# Mutating a nanobody against a DUF6966 protein from Micromonospora

The target was a DUF6966 domain-containing protein from Micromonospora, possibly a single domain of it: MADAADPLFDHRLRELASALEELAHLLLNNGAQDWSTWVERILSDLKRYDAGTLDRLLGAYRGMGSFNDLVVGSWSPGPTPTGVREANDRLAALRERCYTLASYLRGELRRP

The starting binder was a nanobody (VHH): EVQLVESGGGLVQAGGSLRLSCVASGIDIDDKIVAWYRQPPGNERDWVATILGRSQMYADSVKGRFTVSRDNAKNTLYLQMNSLEPEDTATYYCWDYEPHIWGQGTLVTVSS

Backbone model:
């Protein structure tokens, strides 16, 4: 069947797009402009159903020094300010949510 | 088709400096997540530094000594290595996270 109208798949895809939008905003608002731009490009390609987009997103989680290790905010010695801590907590949560959704969606696309 | 070619390695005394180059072809590195890794003799590859746009991340072991940069006109990634230590001895590779390709590497040997 060529029918791609799976309601759960479409729902998860919209959830991923929404999480990426929020992620891009968080990154921009916290001085990570280049990473925000990168997320916006992923989001744009996802909205166009670009076949390689999920692999590109998940690839950025591989290994040390990847998107997975990114932290935001001004850095100085001493205790991290509360607002910076909250932003990084939200970043970690959004990153994990995007990973989980993208992994699910890629798994669905690879099913026989 | 896509290639990353490292150069600039060699033998240097402890405390010295080297600049490594990674010339990319077949891709435009401007908006790509690109990194330097190194493989010490007999060990696994370790992450060194990552660049996306103007955003940079560094391994703790090289912070303050190494600087990653790029020249978009030459499609080239650089690693400036200062205050080299014998522990920096390794084959250095550039890495493109999105297509997940490695270069061939350039050997750096730091003698005491």
């Amino acid at each position: 069947m060529a029918d791609a109208a799976d309601p759960l798949f479409d729902h998860r895809l919209r959830e991923l797009a929404s999480a990426l939008e929020e992620l891009a905003h968080l990154l921009l608002n916290n001085g990570a402009q280049d990473w925000s731009t990168w997320v916006e490009r992923i989001l744009s390609d996802l909205k166009r159903y670009d076949a390689g987009t999920l692999d590109r997103l998940l690839g950025a989680y591989r290994g040390m020094g990847s998107f997975n290790d990114l932290v935001v905010g001004s850095w100085s010695p001493g205790p991290t300010p509360t607002g910076v801590r909250e932003a990084n907590d939200r970043l970690a949560a959004l990153r994990e949510r995007c990973y989980t959704l993208a992994s699910y969606l890629r798994g669905e696309l690879r099913r026989p | 088709e896509v290639q990353l070619v490292e150069s600039g390695g060699g033998l240097v005394q402890a405390g010295g400096s080297l600049r490594l180059s990674c010339v990319a072809s077949g891709i435009d590195i401007d908006d790509k997540i690109v990194a330097w890794y190194r493989q010490p003799p007999g060990n696994e590859r370790d992450w060194v530094a990552t660049i996306l746009g103007r955003s940079q991340m560094y391994a703790d072991s090289v912070k303050g000594r190494f600087t990653v940069s790029r020249d978009n006109a030459k499609n080239t990634l650089y690693l400036q290595m200062n205050s080299l230590e014998p522990e920096d001895t390794a084959t250095y590779y550039c890495w493109d996270y999105e297509p997940h390709i490695w270069g061939q590497g350039t050997l750096v040997t730091v003698s005491s």

The site on the target had a helical part, including Asp34, Trp35, Trp38, Arg41 and Arg56, and a loop running from Arg62 to Ser66. The tryptophans offered broad surfaces for packing, while the loop offered backbone groups for hydrogen bonds. The nanobody met this site with its three binding loops (CDR1, CDR2 and CDR3) and the framework residues Tyr37 and Trp47.

Numbering is sequential along each chain and follows no antibody scheme. All structures and outcomes here were predicted by a computational model, and none was measured in an experiment. Each trial made one mutation in the working design, the best variant up to that point, and was compared with it.

## Trial 1: proline 99 to arginine

Pro99, in the binder's CDR3, had no consistent contact with the target. With arginine in its place, the predicted effect was large and positive, and the mutation entered the working design.

Arg99 lay near the target's Arg56, a pairing of like charges that does not explain the gain. Proline restricts the backbone, so its removal may have let CDR3 settle into a better shape.

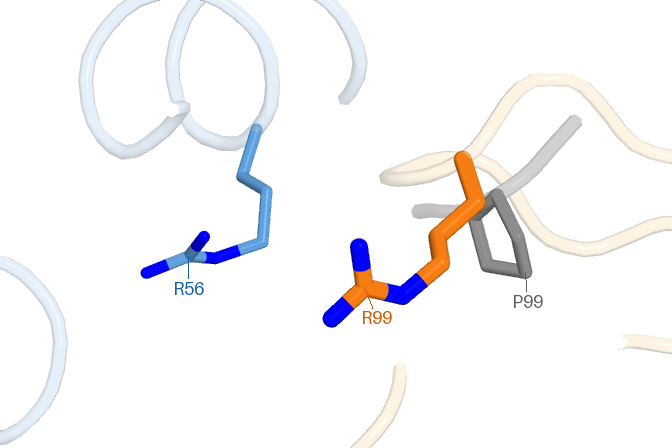
Proline 99 to arginine beside the target's Arg56, with the old side chain in gray, the new one in orange and the target residue in blue. Only one of the repeated predictions is pictured each time, with dashes for its possible hydrogen bonds; only those that persist from model to model count as bonds in the text.

## Trial 2: serine 55 to tyrosine

Ser55, in CDR2, formed a hydrogen bond with the target's Trp35. The modelled interface deteriorated sharply with tyrosine, so serine stayed.

Tyr55 traded that bond for packing against the target's Trp35 and Leu70. The binder's Met57 lost its contact with Trp35, although its Ile33, Trp47 and Tyr97 gained contacts elsewhere. These shifts leave the loss unexplained, but the tyrosine hydroxyl may have been poorly accommodated.

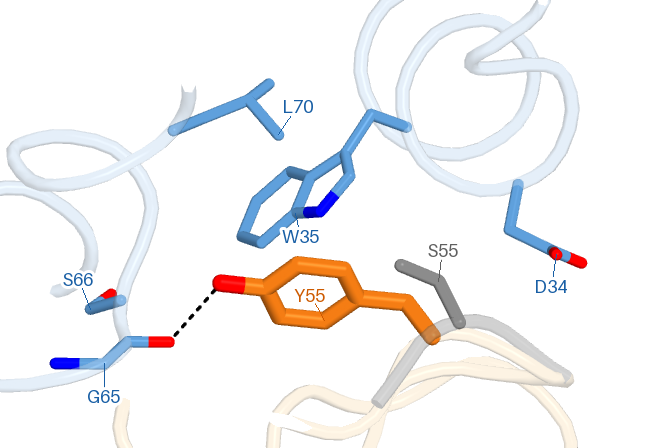
Serine 55 to tyrosine, with the target's Asp34, Trp35, Gly65, Ser66 and Leu70.

## Trial 3: glutamate 98 to aspartate

Glu98, in CDR3, lay against the target's Trp38 and Arg56, making a hydrogen bond to the first and a salt bridge to the second. Aspartate was predicted to destabilize the complex strongly and was not kept.

Asp98 still touched Arg56, but the salt bridge and all contact with Trp38 were gone. Aspartate has the same charge and is one methylene shorter, so reach was probably what it lacked.

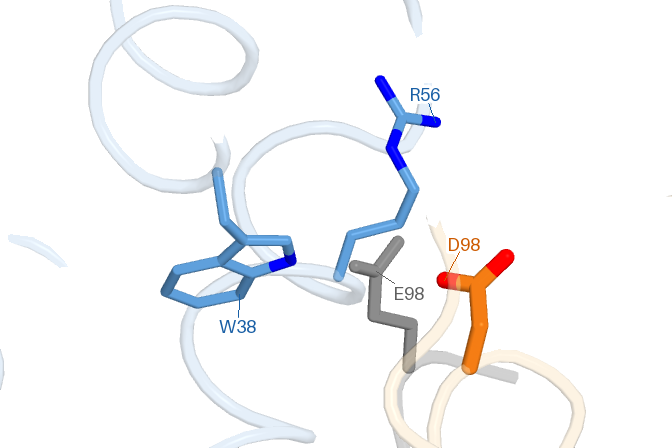
Glutamate 98 to aspartate, with the target's Trp38 and Arg56.

## Trial 4: serine 55 to valine

Valine replaced the CDR2 serine that hydrogen bonded to the target's Trp35. The predicted effect was strongly negative, and the working design stood.

The variant could not be placed reliably on the target, so its contacts are unknown. Valine branches next to the backbone, which may have crowded this part of the loop.

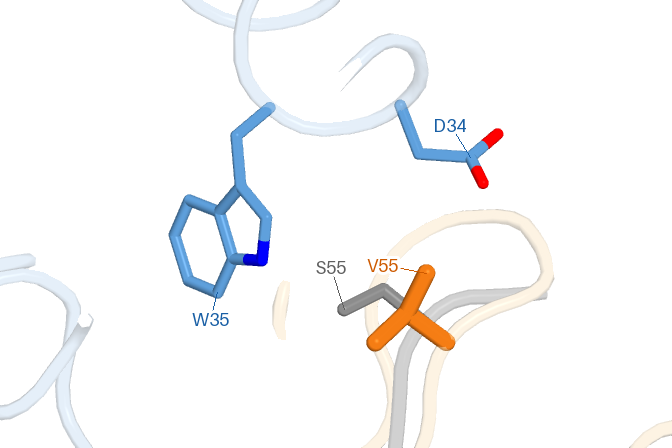
Serine 55 to valine, laid onto the earlier design's pose, with the target's Asp34 and Trp35.

## Trial 5: histidine 100 to alanine

His100, in CDR3, made a hydrogen bond to the target's Arg62. When it became alanine, the modelled interface improved, and the mutation was carried forward.

Ala100 only grazed Arg62, so no new contact accounts for the gain. Perhaps fitting the histidine ring there cost more than its hydrogen bond returned.

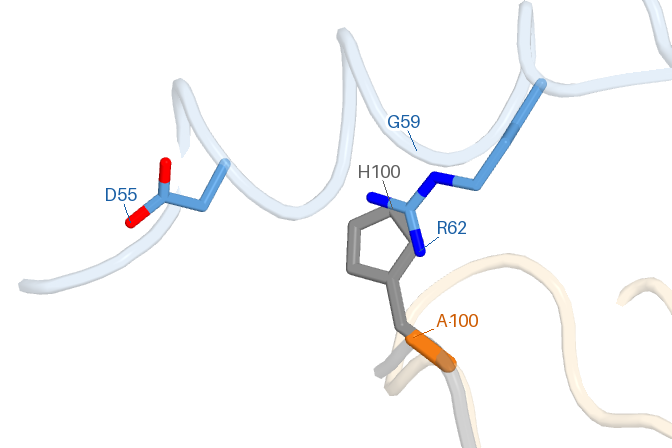
Histidine 100 to alanine, with the target's Asp55, Gly59 and Arg62.

## Trial 6: lysine 32 to aspartate

Lys32, in CDR1, had no lasting target contact in the working design, though in the starting design it had been near the target's Arg41. Reversing its charge was predicted to stabilize the complex, and aspartate joined the working design.

Asp32 found no regular partner either, but the binder's neighbouring Ile33 gained packing against the target's Ala60. A plausible reason is electrostatic: an acidic residue should suit the surroundings of Arg41 better than a basic one, even without touching it.

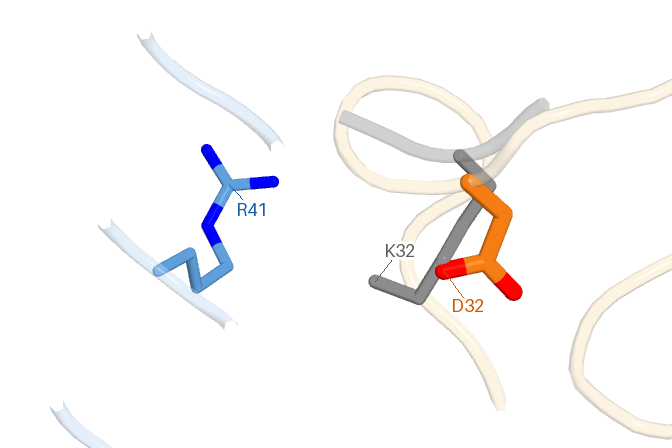
Lysine 32 to aspartate, with the target's Arg41.

## Trial 7: serine 55 to methionine

The binder's Ser55, still hydrogen bonded to the target's Trp35, was exchanged for the long, flexible methionine. The predicted effect was negative, and serine remained.

Met55 rested against Trp35, and a backbone hydrogen bond linked it to the target's Asp34. These contacts apparently did not repay the loss of the serine's bond and the cost of ordering a flexible chain.

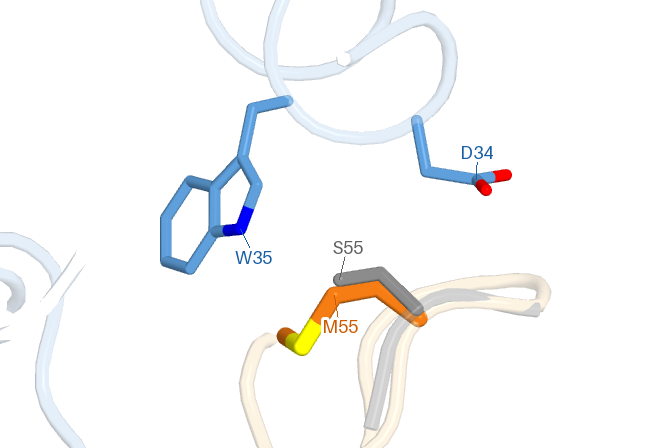
Serine 55 to methionine, with the target's Asp34 and Trp35.

## Trial 8: leucine 52 to isoleucine

Leu52, in CDR2, nestled against the target's Asp34, Trp35 and Trp38. With its isomer isoleucine, the modelled interface deteriorated, so leucine was retained.

Ile52 reached both tryptophans but not Asp34, and the binder's Ser55 switched its hydrogen bond from Trp35 to Asp34. Since the side chain's size was unchanged, its shape probably made the difference.

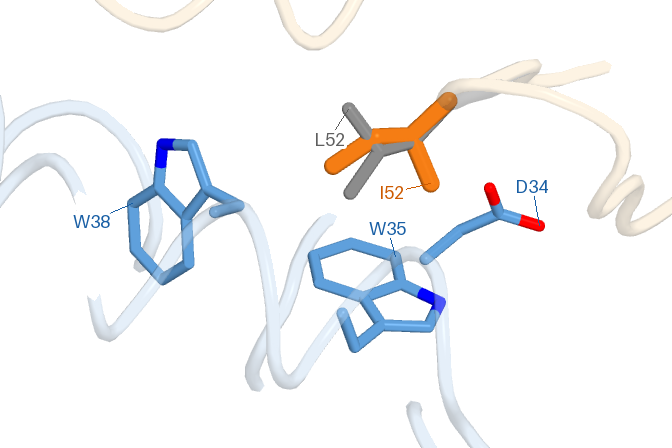
Leucine 52 to isoleucine, with the target's Asp34, Trp35 and Trp38.

## Trial 9: tyrosine 97 to histidine

Tyr97, in CDR3, lay along the target's Arg62, Gly65 and Ser66 and hydrogen bonded to the backbone of Met64 and Gly65. Histidine had a large negative predicted effect and was dropped.

His97 bonded to the backbone of the target's Gly59 instead, and the binder's Thr50 lost its packing against Gly65. The smaller ring was probably too short to engage the loop as tyrosine had.

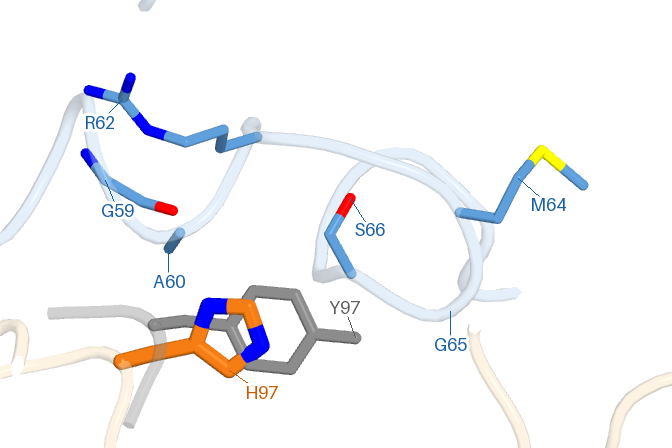
Tyrosine 97 to histidine, with the target's Gly59, Ala60, Arg62, Met64, Gly65 and Ser66.

## Trial 10: threonine 50 to asparagine

Thr50, in CDR2, sat against the target's Gly65 and hydrogen bonded to its backbone. The mutation was predicted to destabilize the complex greatly, and threonine stayed.

Asn50 kept the hydrogen bond, but neither it nor the binder's Tyr97 packed against Gly65. This suggests that threonine's close fit mattered along with its polar group.

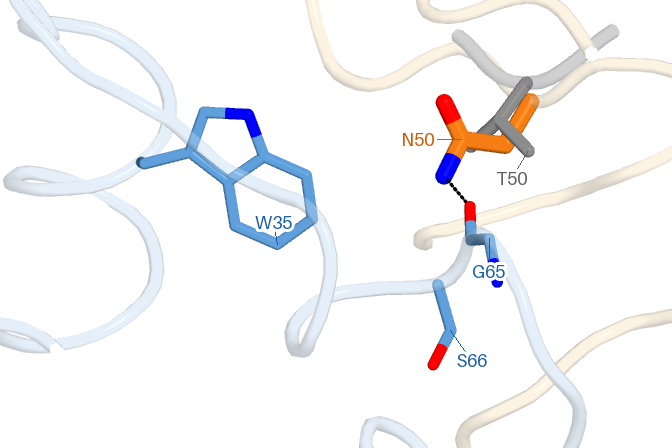
Threonine 50 to asparagine, with the target's Trp35, Gly65 and Ser66.

## Trial 11: methionine 57 to alanine

Met57, in CDR2, also leaned on the target's Gly65. Trimming it to alanine made the modelled interface deteriorate, and the working design was unchanged.

Ala57 scarcely reached Gly65, and the binder's Tyr97 lost its packing there too. The hydrogen bond from the binder's Ser55 moved from the target's Trp35 to Asp34. Methionine may both cover the target's loop and support its own neighbours.

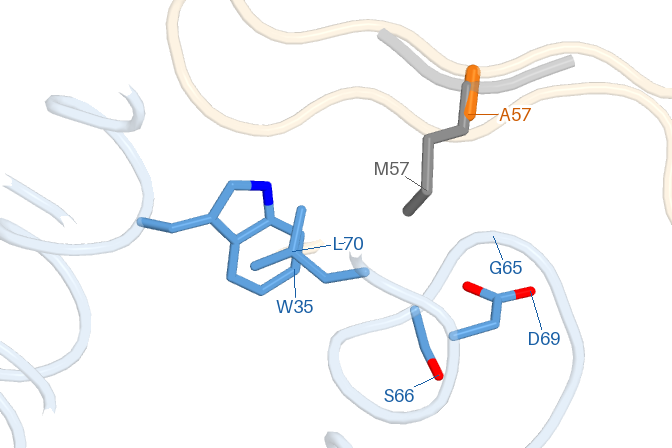
Methionine 57 to alanine, with the target's Trp35, Gly65, Ser66, Asp69 and Leu70.

## Trial 12: arginine 54 to tyrosine

Arg54, in CDR2, was joined to the target's Asp34 by a backbone hydrogen bond. The predicted effect of tyrosine was roughly neutral, and arginine remained.

Tyr54 preserved that bond, and the binder's Ser55 added a backbone hydrogen bond to Asp34. A contact made through the backbone depends little on the side chain, which probably explains the tolerance.

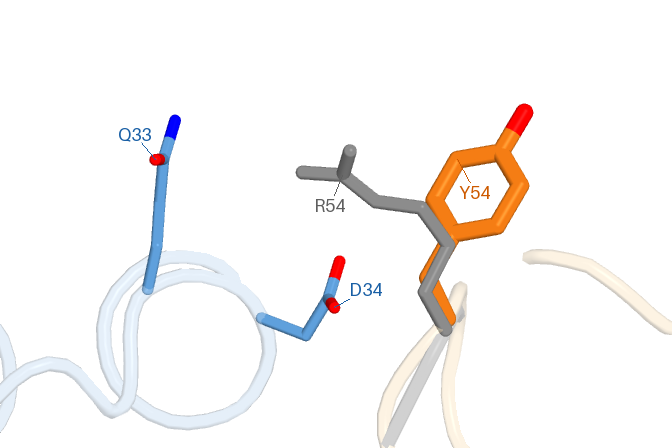
Arginine 54 to tyrosine, with the target's Gln33 and Asp34.

## Trial 13: leucine 52 to histidine

Histidine replaced the CDR2 leucine that touched the target's Asp34, Trp35 and Trp38. The modelled interface deteriorated severely, and the mutation was set aside.

No dependable arrangement of the complex emerged, so there were no contacts to interpret. A flat, polar ring may be a poor substitute for an aliphatic group fitted against these tryptophans.

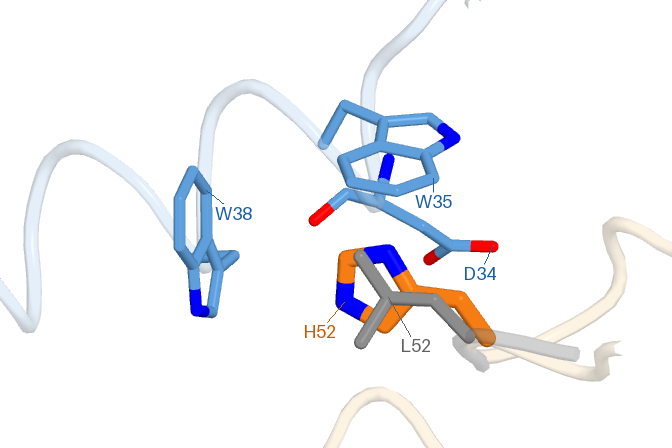
Leucine 52 to histidine, with the target's Asp34, Trp35 and Trp38.

## Trial 14: leucine 52 to valine

The same leucine, spanning the target's Asp34 and both tryptophans, was shortened to valine. This was predicted to destabilize the complex strongly, so leucine stayed.

Val52 held on to Trp35 alone, and the binder's Ser55 again bonded to Asp34 in place of Trp35. Together with the isoleucine result, this suggests that a nonpolar side chain here also needed leucine's length and branching.

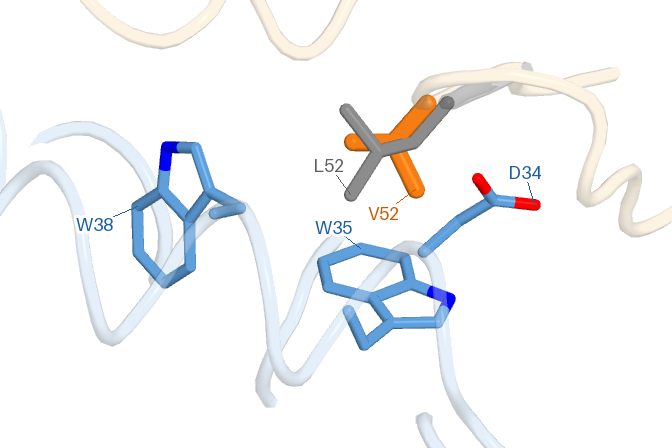
Leucine 52 to valine, with the target's Asp34, Trp35 and Trp38.

## Trial 15: arginine 99 to tyrosine

The binder's Arg99 still sat near the positively charged Arg56 of the target. For the uncharged tyrosine, the predicted effect was negative, and arginine was kept.

Tyr99 made only glancing contact with Arg56. The contacts do not explain why removing a like charge failed to help, but the result suggests that arginine offered something beyond the absence of proline.

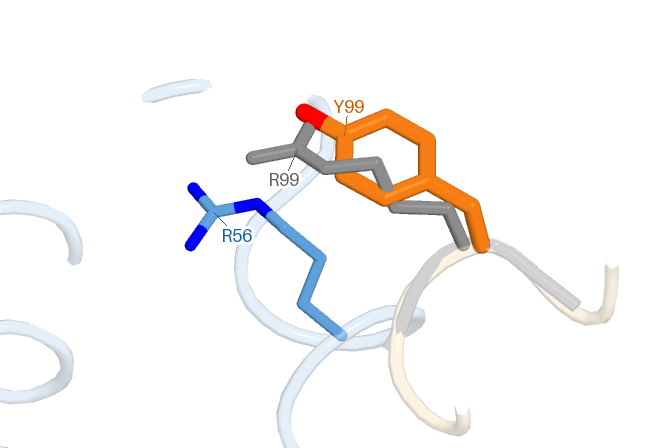
Arginine 99 to tyrosine, with the target's Arg56.

## Trial 16: serine 55 to phenylalanine

Phenylalanine replaced the binder's Ser55, the hydrogen bond partner of the target's Trp35. The modelled interface fared about the same, and the working design kept serine.

Phe55 lay against the target's Trp35 and Leu70, and this packing may have offset the lost bond. Tyrosine had touched the same residues and done much worse. That hints at a penalty for its hydroxyl, although it was tried in an earlier working design.

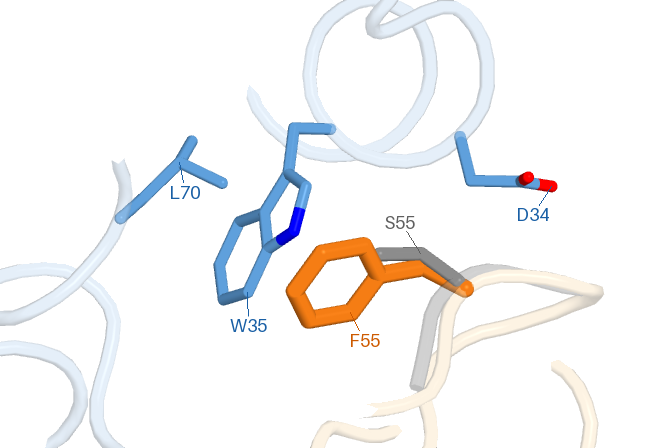
Serine 55 to phenylalanine, with the target's Asp34, Trp35 and Leu70.

## The final design

The best design of the series combined proline 99 to arginine, histidine 100 to alanine and lysine 32 to aspartate: EVQLVESGGGLVQAGGSLRLSCVASGIDIDDDIVAWYRQPPGNERDWVATILGRSQMYADSVKGRFTVSRDNAKNTLYLQMNSLEPEDTATYYCWDYERAIWGQGTLVTVSS

Relative to the start, the predicted effect was large and positive, and the interface was modelled with confidence.

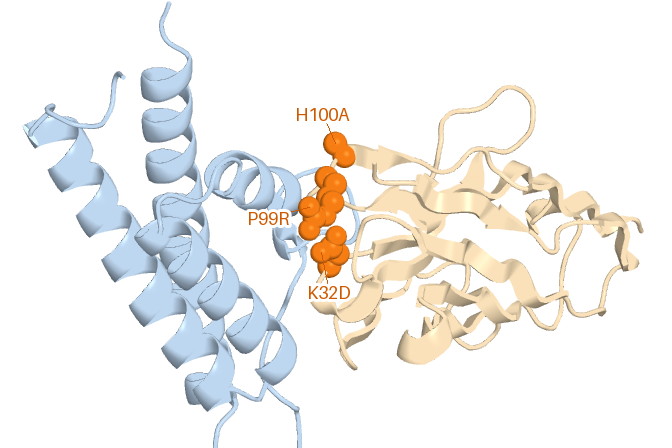
The final complex, with the target in pale blue, the binder in pale orange and the side chains that differ from the start as orange spheres.

## What this target wants from a binder

Against the target's Trp35 and Trp38, the predictions favor closely fitted nonpolar packing. Binder position 52 preferred leucine to isoleucine, valine or histidine, and position 98 needed glutamate, apparently for the reach to engage both Trp38 and Arg56.

Along the target's loop, they favor backbone hydrogen bonds combined with snug packing, supplied by the binder's Tyr97 and Thr50 with Met57 alongside. Shortening residue 97 or 57, or placing asparagine at 50, is best avoided. The binder's Tyr37 and Trp47 also met this loop, its Ile33 met the tryptophans, and its Asp31 formed a salt bridge with the target's Arg41, but none of these was varied.

At the binder's margins, the predictions favor aspartate over lysine at 32, arginine over proline or tyrosine at 99, and alanine over histidine at 100, despite little direct contact. Position 54 tolerated tyrosine. Position 55 followed no simple size rule: the predictions favor serine or phenylalanine there, and disfavor methionine and especially valine and tyrosine.